A histidine at the start of a helix stood out in this binding site, with an aromatic ring that could both make hydrogen bonds and lie against a neighbor. It belonged to a helix-turn-helix transcriptional regulator from Alphaproteobacteria, possibly one domain of the full protein. The binder was an antibody Fv, numbered sequentially along VH and VL rather than by an antibody convention. Every structure and binding effect described here was computed, and none was measured.

Target: MANKIDTIFAALADPTRRAVVEQLAAGALPVKALAEPHAMALPSFLRHIEVLETAGLVATRKQGRSRMVALKPHALAPVDGWLDSQRSLWEGRLARLEAVARRLEIETNPMPGRDAPAKPRRDPQR

Starting design: VH: EVQLVQSGAEVKKPGDSLKISCKGSGYTFNNPLIGWVRQKPGKGLEWMGIIHEFLEEPRYSPSSLGQVSISVDKSISTAYLQWSSLKASDTAMYYCARTSDYTPGSRGYLAFAYWGQGTLVTVSS VL: QSVLTQPPSVSAAPGQKVTISCSGSNSYFRYLSFSWYQQLPETAPKLLIYENDKRLSGIPDRFSGSKSGTSATLGITGLQTGDEADYYCGTYRPYVFEWVFGTGTKVTVL

In the starting model, VH R59 hydrogen-bonded to that histidine, target H74. Nearby, VH H52, F54 and L55 gathered around A70 on a target strand, while CDR-H3 reached target A26 and L29. VL Y95, V96 and F97 covered a largely nonpolar stretch including target V21, A25, L71, P73 and L76, and VL R93 formed salt bridges with target D80 and D84.

## Candidate 1: VH F29D + VL F97G

VH F29D + VL F97G was predicted to destabilize the complex severely, and no reliable binding pose emerged. VL F97 had rested against target L71 and P73, and glycine left no side chain to cover them. VH F29 had no consistent target contact, but a charge in place of its ring could have disturbed CDR-H1. Either substitution might have been responsible.

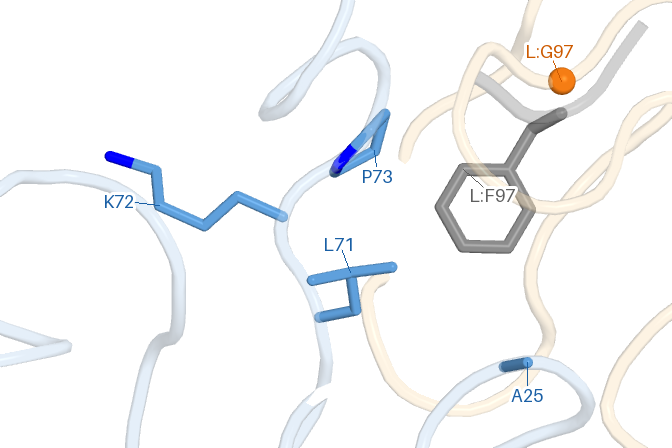
VL F97G beside target A25, L71, K72 and P73, with the old side chain in gray, the new one in orange and target residues in blue. Dashes in these pictures mark polar contacts in a single prediction; the text follows the consensus of the predictions, so the two can differ.

## Candidate 2: VL V96I

With VL V96I, the modelled interaction got stronger. Both valine and isoleucine lay against L76 and D80 on a target helix, so the extra carbon probably filled the same space more fully. The gain came even though VL S27 lost its hydrogen bond to target E91 and VL Y28 let go of target D80 and R87. This candidate became the running best.

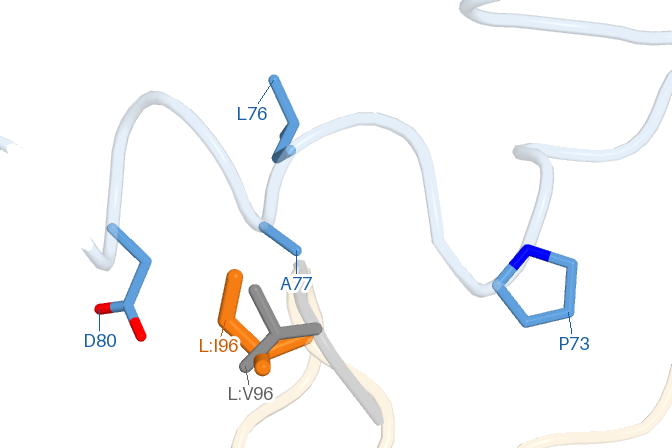
VL V96I with target P73, L76, A77 and D80.

## Candidate 3: VH G108P

VH G108P ranked worse than the running best and was dropped. The CDR-H3 glycine had only grazed target A26, whereas proline sat firmly against it. Elsewhere, VH F54 reached target Q63, but VH E57 and P58 lost their contacts with target H74. Proline restricts the backbone, so the closer local fit may have come at the expense of a favorable loop shape.

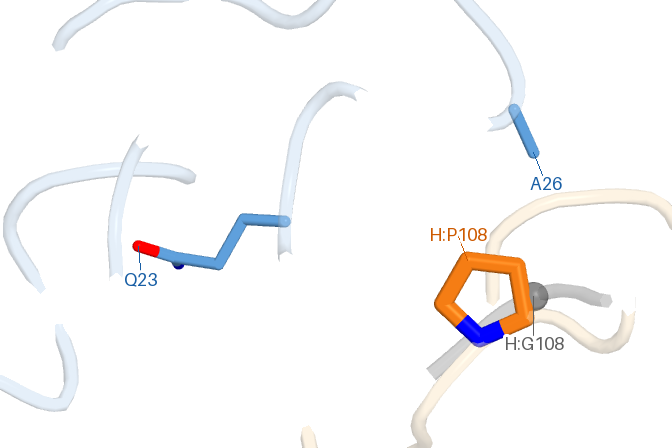
VH G108P near target Q23 and A26, with the old binder laid onto the new pose.

## Candidate 4: VL P94S

VL P94S gave a poorer predicted binder, so proline stayed. Serine still touched target A25, and VL S27 and Y28 regained their earlier contacts, while VH E57 slipped off target H74. One plausible reading is that proline's rigidity helped position the neighboring nonpolar residues of CDR-L3.

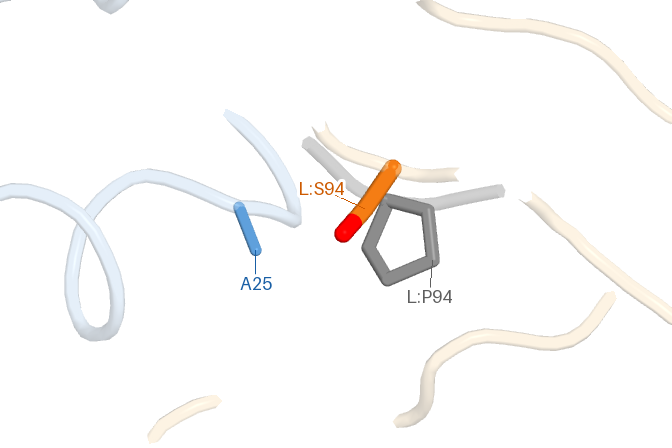
VL P94S next to target A25.

## Candidate 5: VH G108I

VH G108I was expected to be a weaker binder than the running best and was set aside. Unlike the glycine, isoleucine made no lasting contact with the target, and the pose moved. VH L33 and H52 picked up the target loop from A26 to A28, but VH E57, R59 and L110 lost target H74, P73 and A26, respectively. With proline and isoleucine both ranking worse, this position probably benefited from glycine's small size or backbone freedom.

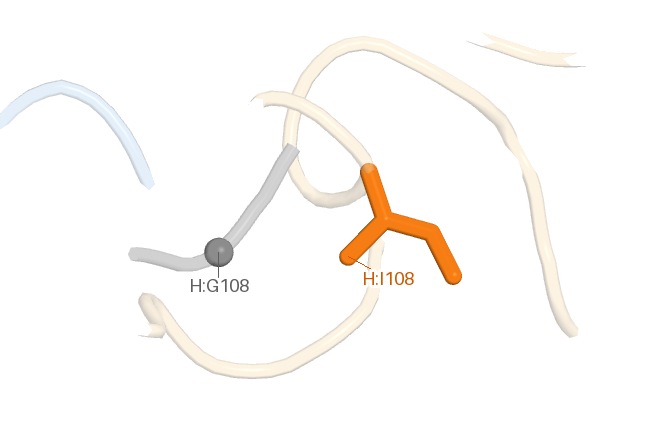
VH G108I, with the old binder laid onto the new pose and no target residue near enough to draw.

## Candidate 6: VH F54T

The modelled interaction got much weaker with VH F54T, which yielded no dependable pose and was discarded. In the running best, this CDR-H2 phenylalanine lay across target R61 and A70. Arginine's long stem offers a nonpolar surface despite its charged tip, and threonine was probably too short and polar to cover it.

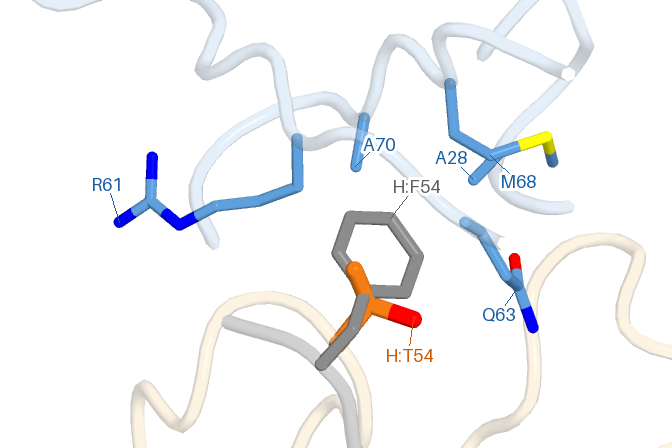
VH F54T laid onto the earlier design's pose, with target A28, R61, Q63, M68 and A70.

## Candidate 7: VH G105R

VH G105R was predicted to stabilize the complex and joined VL V96I in the running best. Neither glycine nor arginine made a persistent target contact. Instead the pose shifted: VH Y102 settled against target A26 and G27 and hydrogen-bonded to the backbone of target A28, while VL Y95 lost target L76. The benefit seemed indirect, perhaps arising from a different CDR-H3 conformation.

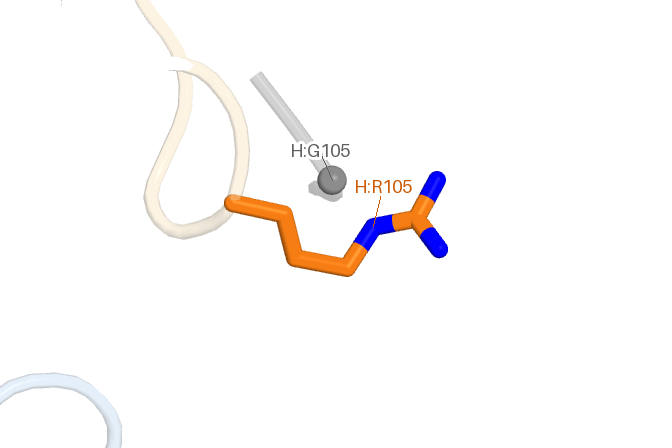
VH G105R, with no target residue within drawing range.

## Candidate 8: VH L110I

VH L110I ranked far worse, and leucine was retained. The leucine had brushed target A25 and A26, while isoleucine pressed against A26 alone. VL Y95 recovered target L76, and VH R59 lost target P73. These modest changes did not explain so large a drop, although isoleucine branches closer to the backbone and may have suited the loop poorly.

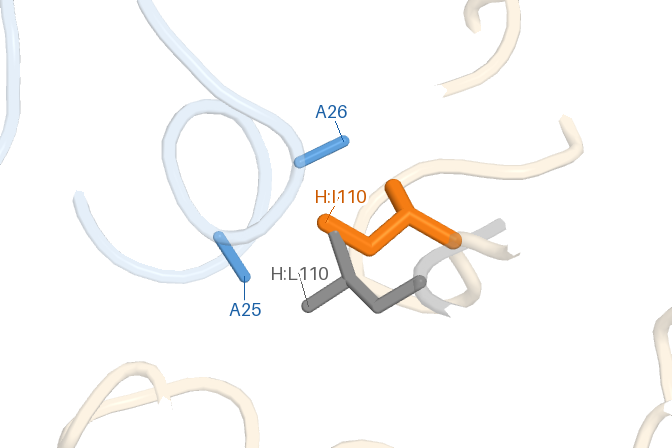
VH L110I beside target A25 and A26.

## Candidate 9: VH L55N + VL F97L

VH L55N + VL F97L was a far poorer predicted binder, with no trustworthy pose, and the running best stood. VH L55 had leaned on target A70 and K72, and VL F97 on the adjacent L71 and P73. Asparagine made the first position polar, and leucine removed the ring from the second. Both could have loosened the hold on this stretch, but their effects could not be separated.

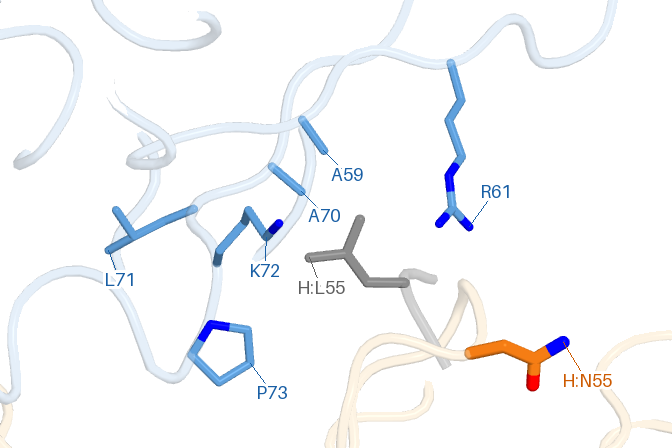
VH L55N laid onto the earlier design's pose, with target A59, R61, A70, L71, K72 and P73.

## Candidate 10: VH P32L + VH F54L

VH P32L + VH F54L ranked better, and both substitutions were carried forward. VH L32 lightly touched target A26, where proline had made no regular contact. VH L54 kept target R61 and M68 but gave up phenylalanine's contacts with A28, Q63 and A70, along with a backbone hydrogen bond to R61.

Around them, VH H52 took up target A70, and VH N31 hydrogen-bonded to the backbone of target A28 as VH Y102 lost that bond. VH K74 also no longer sat near the like charge of target R61. Removing proline may have freed CDR-H1 to approach the target, though neither substitution was tested alone. Leucine was at least tolerated here, suggesting that VH position 54 needed nonpolar bulk more than a ring.

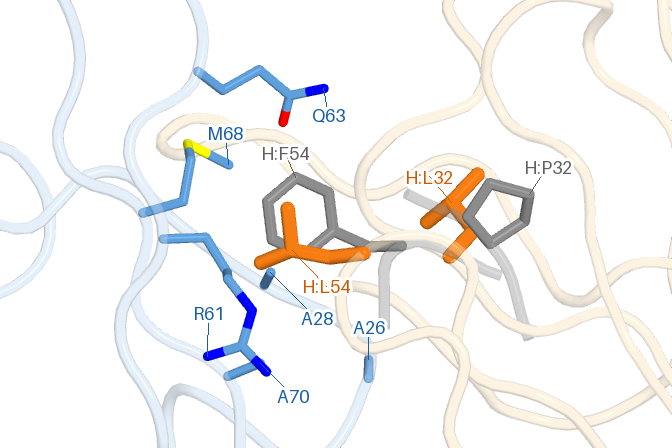
VH F54L and VH P32L with target A26, A28, R61, Q63, M68 and A70.

## Candidate 11: VH S100A

The modelled interaction weakened with VH S100A, which was not kept. Neither residue made a stable target contact, so the interface offered no explanation. The serine hydroxyl may have supported CDR-H3 from within the antibody.

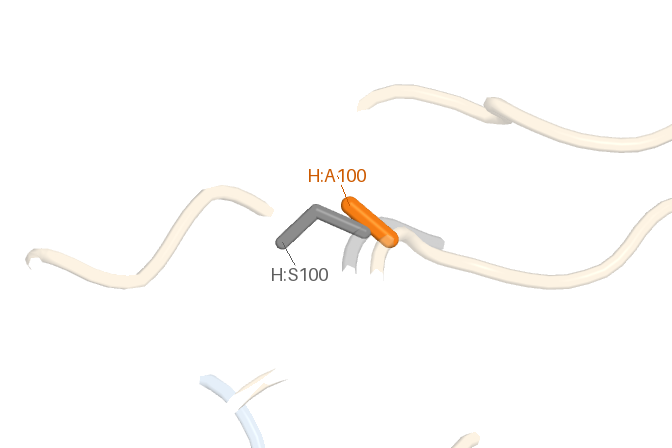
VH S100A, with no target residue close enough to show.

## Candidate 12: VH G108P + VL P94S

Combining VH G108P + VL P94S was predicted to destabilize the complex greatly, leaving the running best unchanged. Proline again moved snugly against target A26, and serine skimmed target A25 much as VL P94 had. VH Y102 lost a hydrogen bond to the backbone of target Q23. Each substitution had ranked worse alone on an earlier design, so their costs plausibly added up.

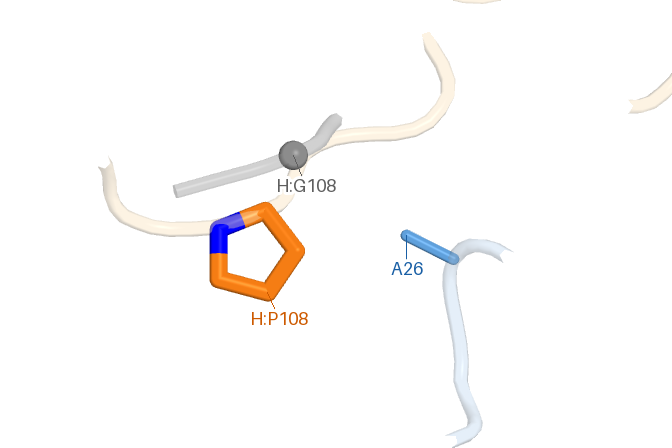
VH G108P next to target A26.

## Candidate 13: VH T28E + VL F97Q

VH T28E + VL F97Q was expected to be a much weaker binder and was rejected, with no credible pose found. VH T28 had not engaged the target consistently, whereas glutamine replaced the VL ring covering target L71 and P73 with a polar group. Every candidate that changed VL F97 had ranked far worse. That pointed to the phenylalanine, although each had also carried a VH substitution.

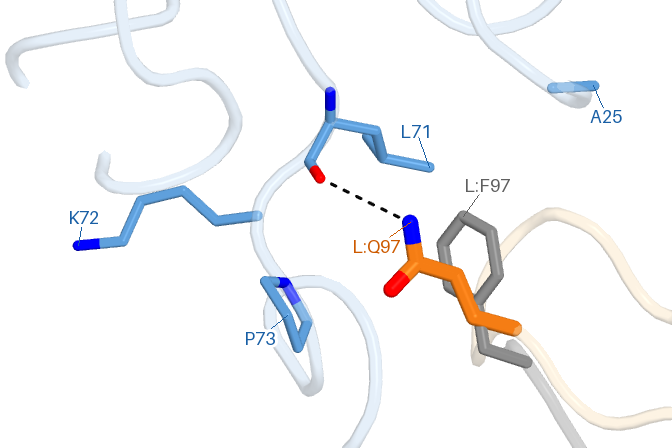
VL F97Q with target A25, L71, K72 and P73.

## Candidate 14: VH P58A

VH P58A ranked about level with the running best and was not adopted. Alanine preserved the hydrogen bond to target H74, which came from the binder's backbone and so did not require proline's ring. VH E57 gained a salt bridge to target K72 without an evident predicted benefit.

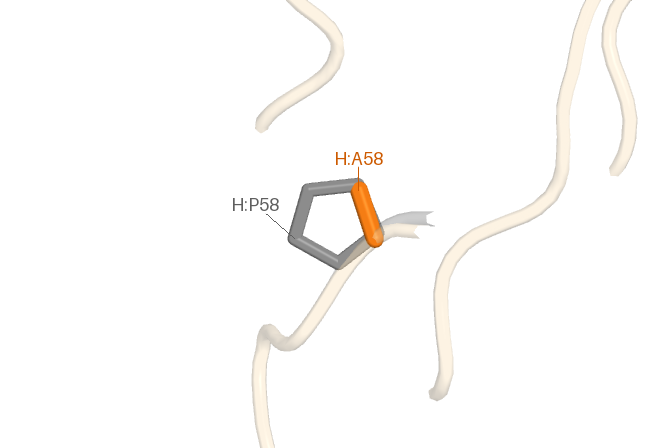
VH P58A, with no target residue lying near enough to appear.

## What this target wants

The best design overall was candidate 10, carrying VH P32L + VH F54L + VH G105R + VL V96I. It ranked far better than the start, and its interface was predicted with confidence.

Final design: VH: EVQLVQSGAEVKKPGDSLKISCKGSGYTFNNLLIGWVRQKPGKGLEWMGIIHELLEEPRYSPSSLGQVSISVDKSISTAYLQWSSLKASDTAMYYCARTSDYTPRSRGYLAFAYWGQGTLVTVSS VL: QSVLTQPPSVSAAPGQKVTISCSGSNSYFRYLSFSWYQQLPETAPKLLIYENDKRLSGIPDRFSGSKSGTSATLGITGLQTGDEADYYCGTYRPYIFEWVFGTGTKVTVL

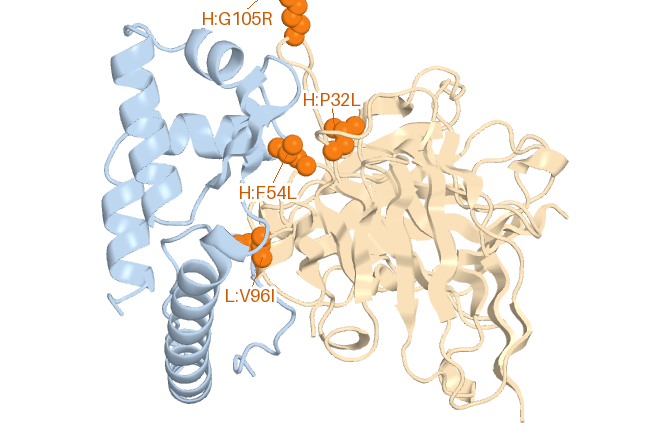
The whole final complex, with the target in pale blue, the binder in pale orange and side chains that differ from the start as orange spheres.

The predictions favored nonpolar cover in two areas. In CDR-L3, that meant isoleucine at VL 96 against target L76 and D80, VL Y95 over target V21, A25 and L76, and probably an aromatic ring at VL 97 over target L71 and P73. In CDR-H2, it meant sizeable hydrophobic side chains at VH 54 and 55, spanning target R61, M68 and A70.

Polar contacts surrounded these patches, though their side chains were never varied. VH R59 bonded to target H74, VL R93 paired with target D80, and VH N31 and Y102 bonded to the target backbone at A28 and Q23.

Positions with little or no target contact mattered too. The models preferred serine at VH 100, arginine at VH 105, glycine at VH 108, leucine at VH 110 and proline at VL 94. They argued against a small polar residue at VH 54, against giving up VL F97, and against adding bulk at VH 108 for a closer touch on target A26.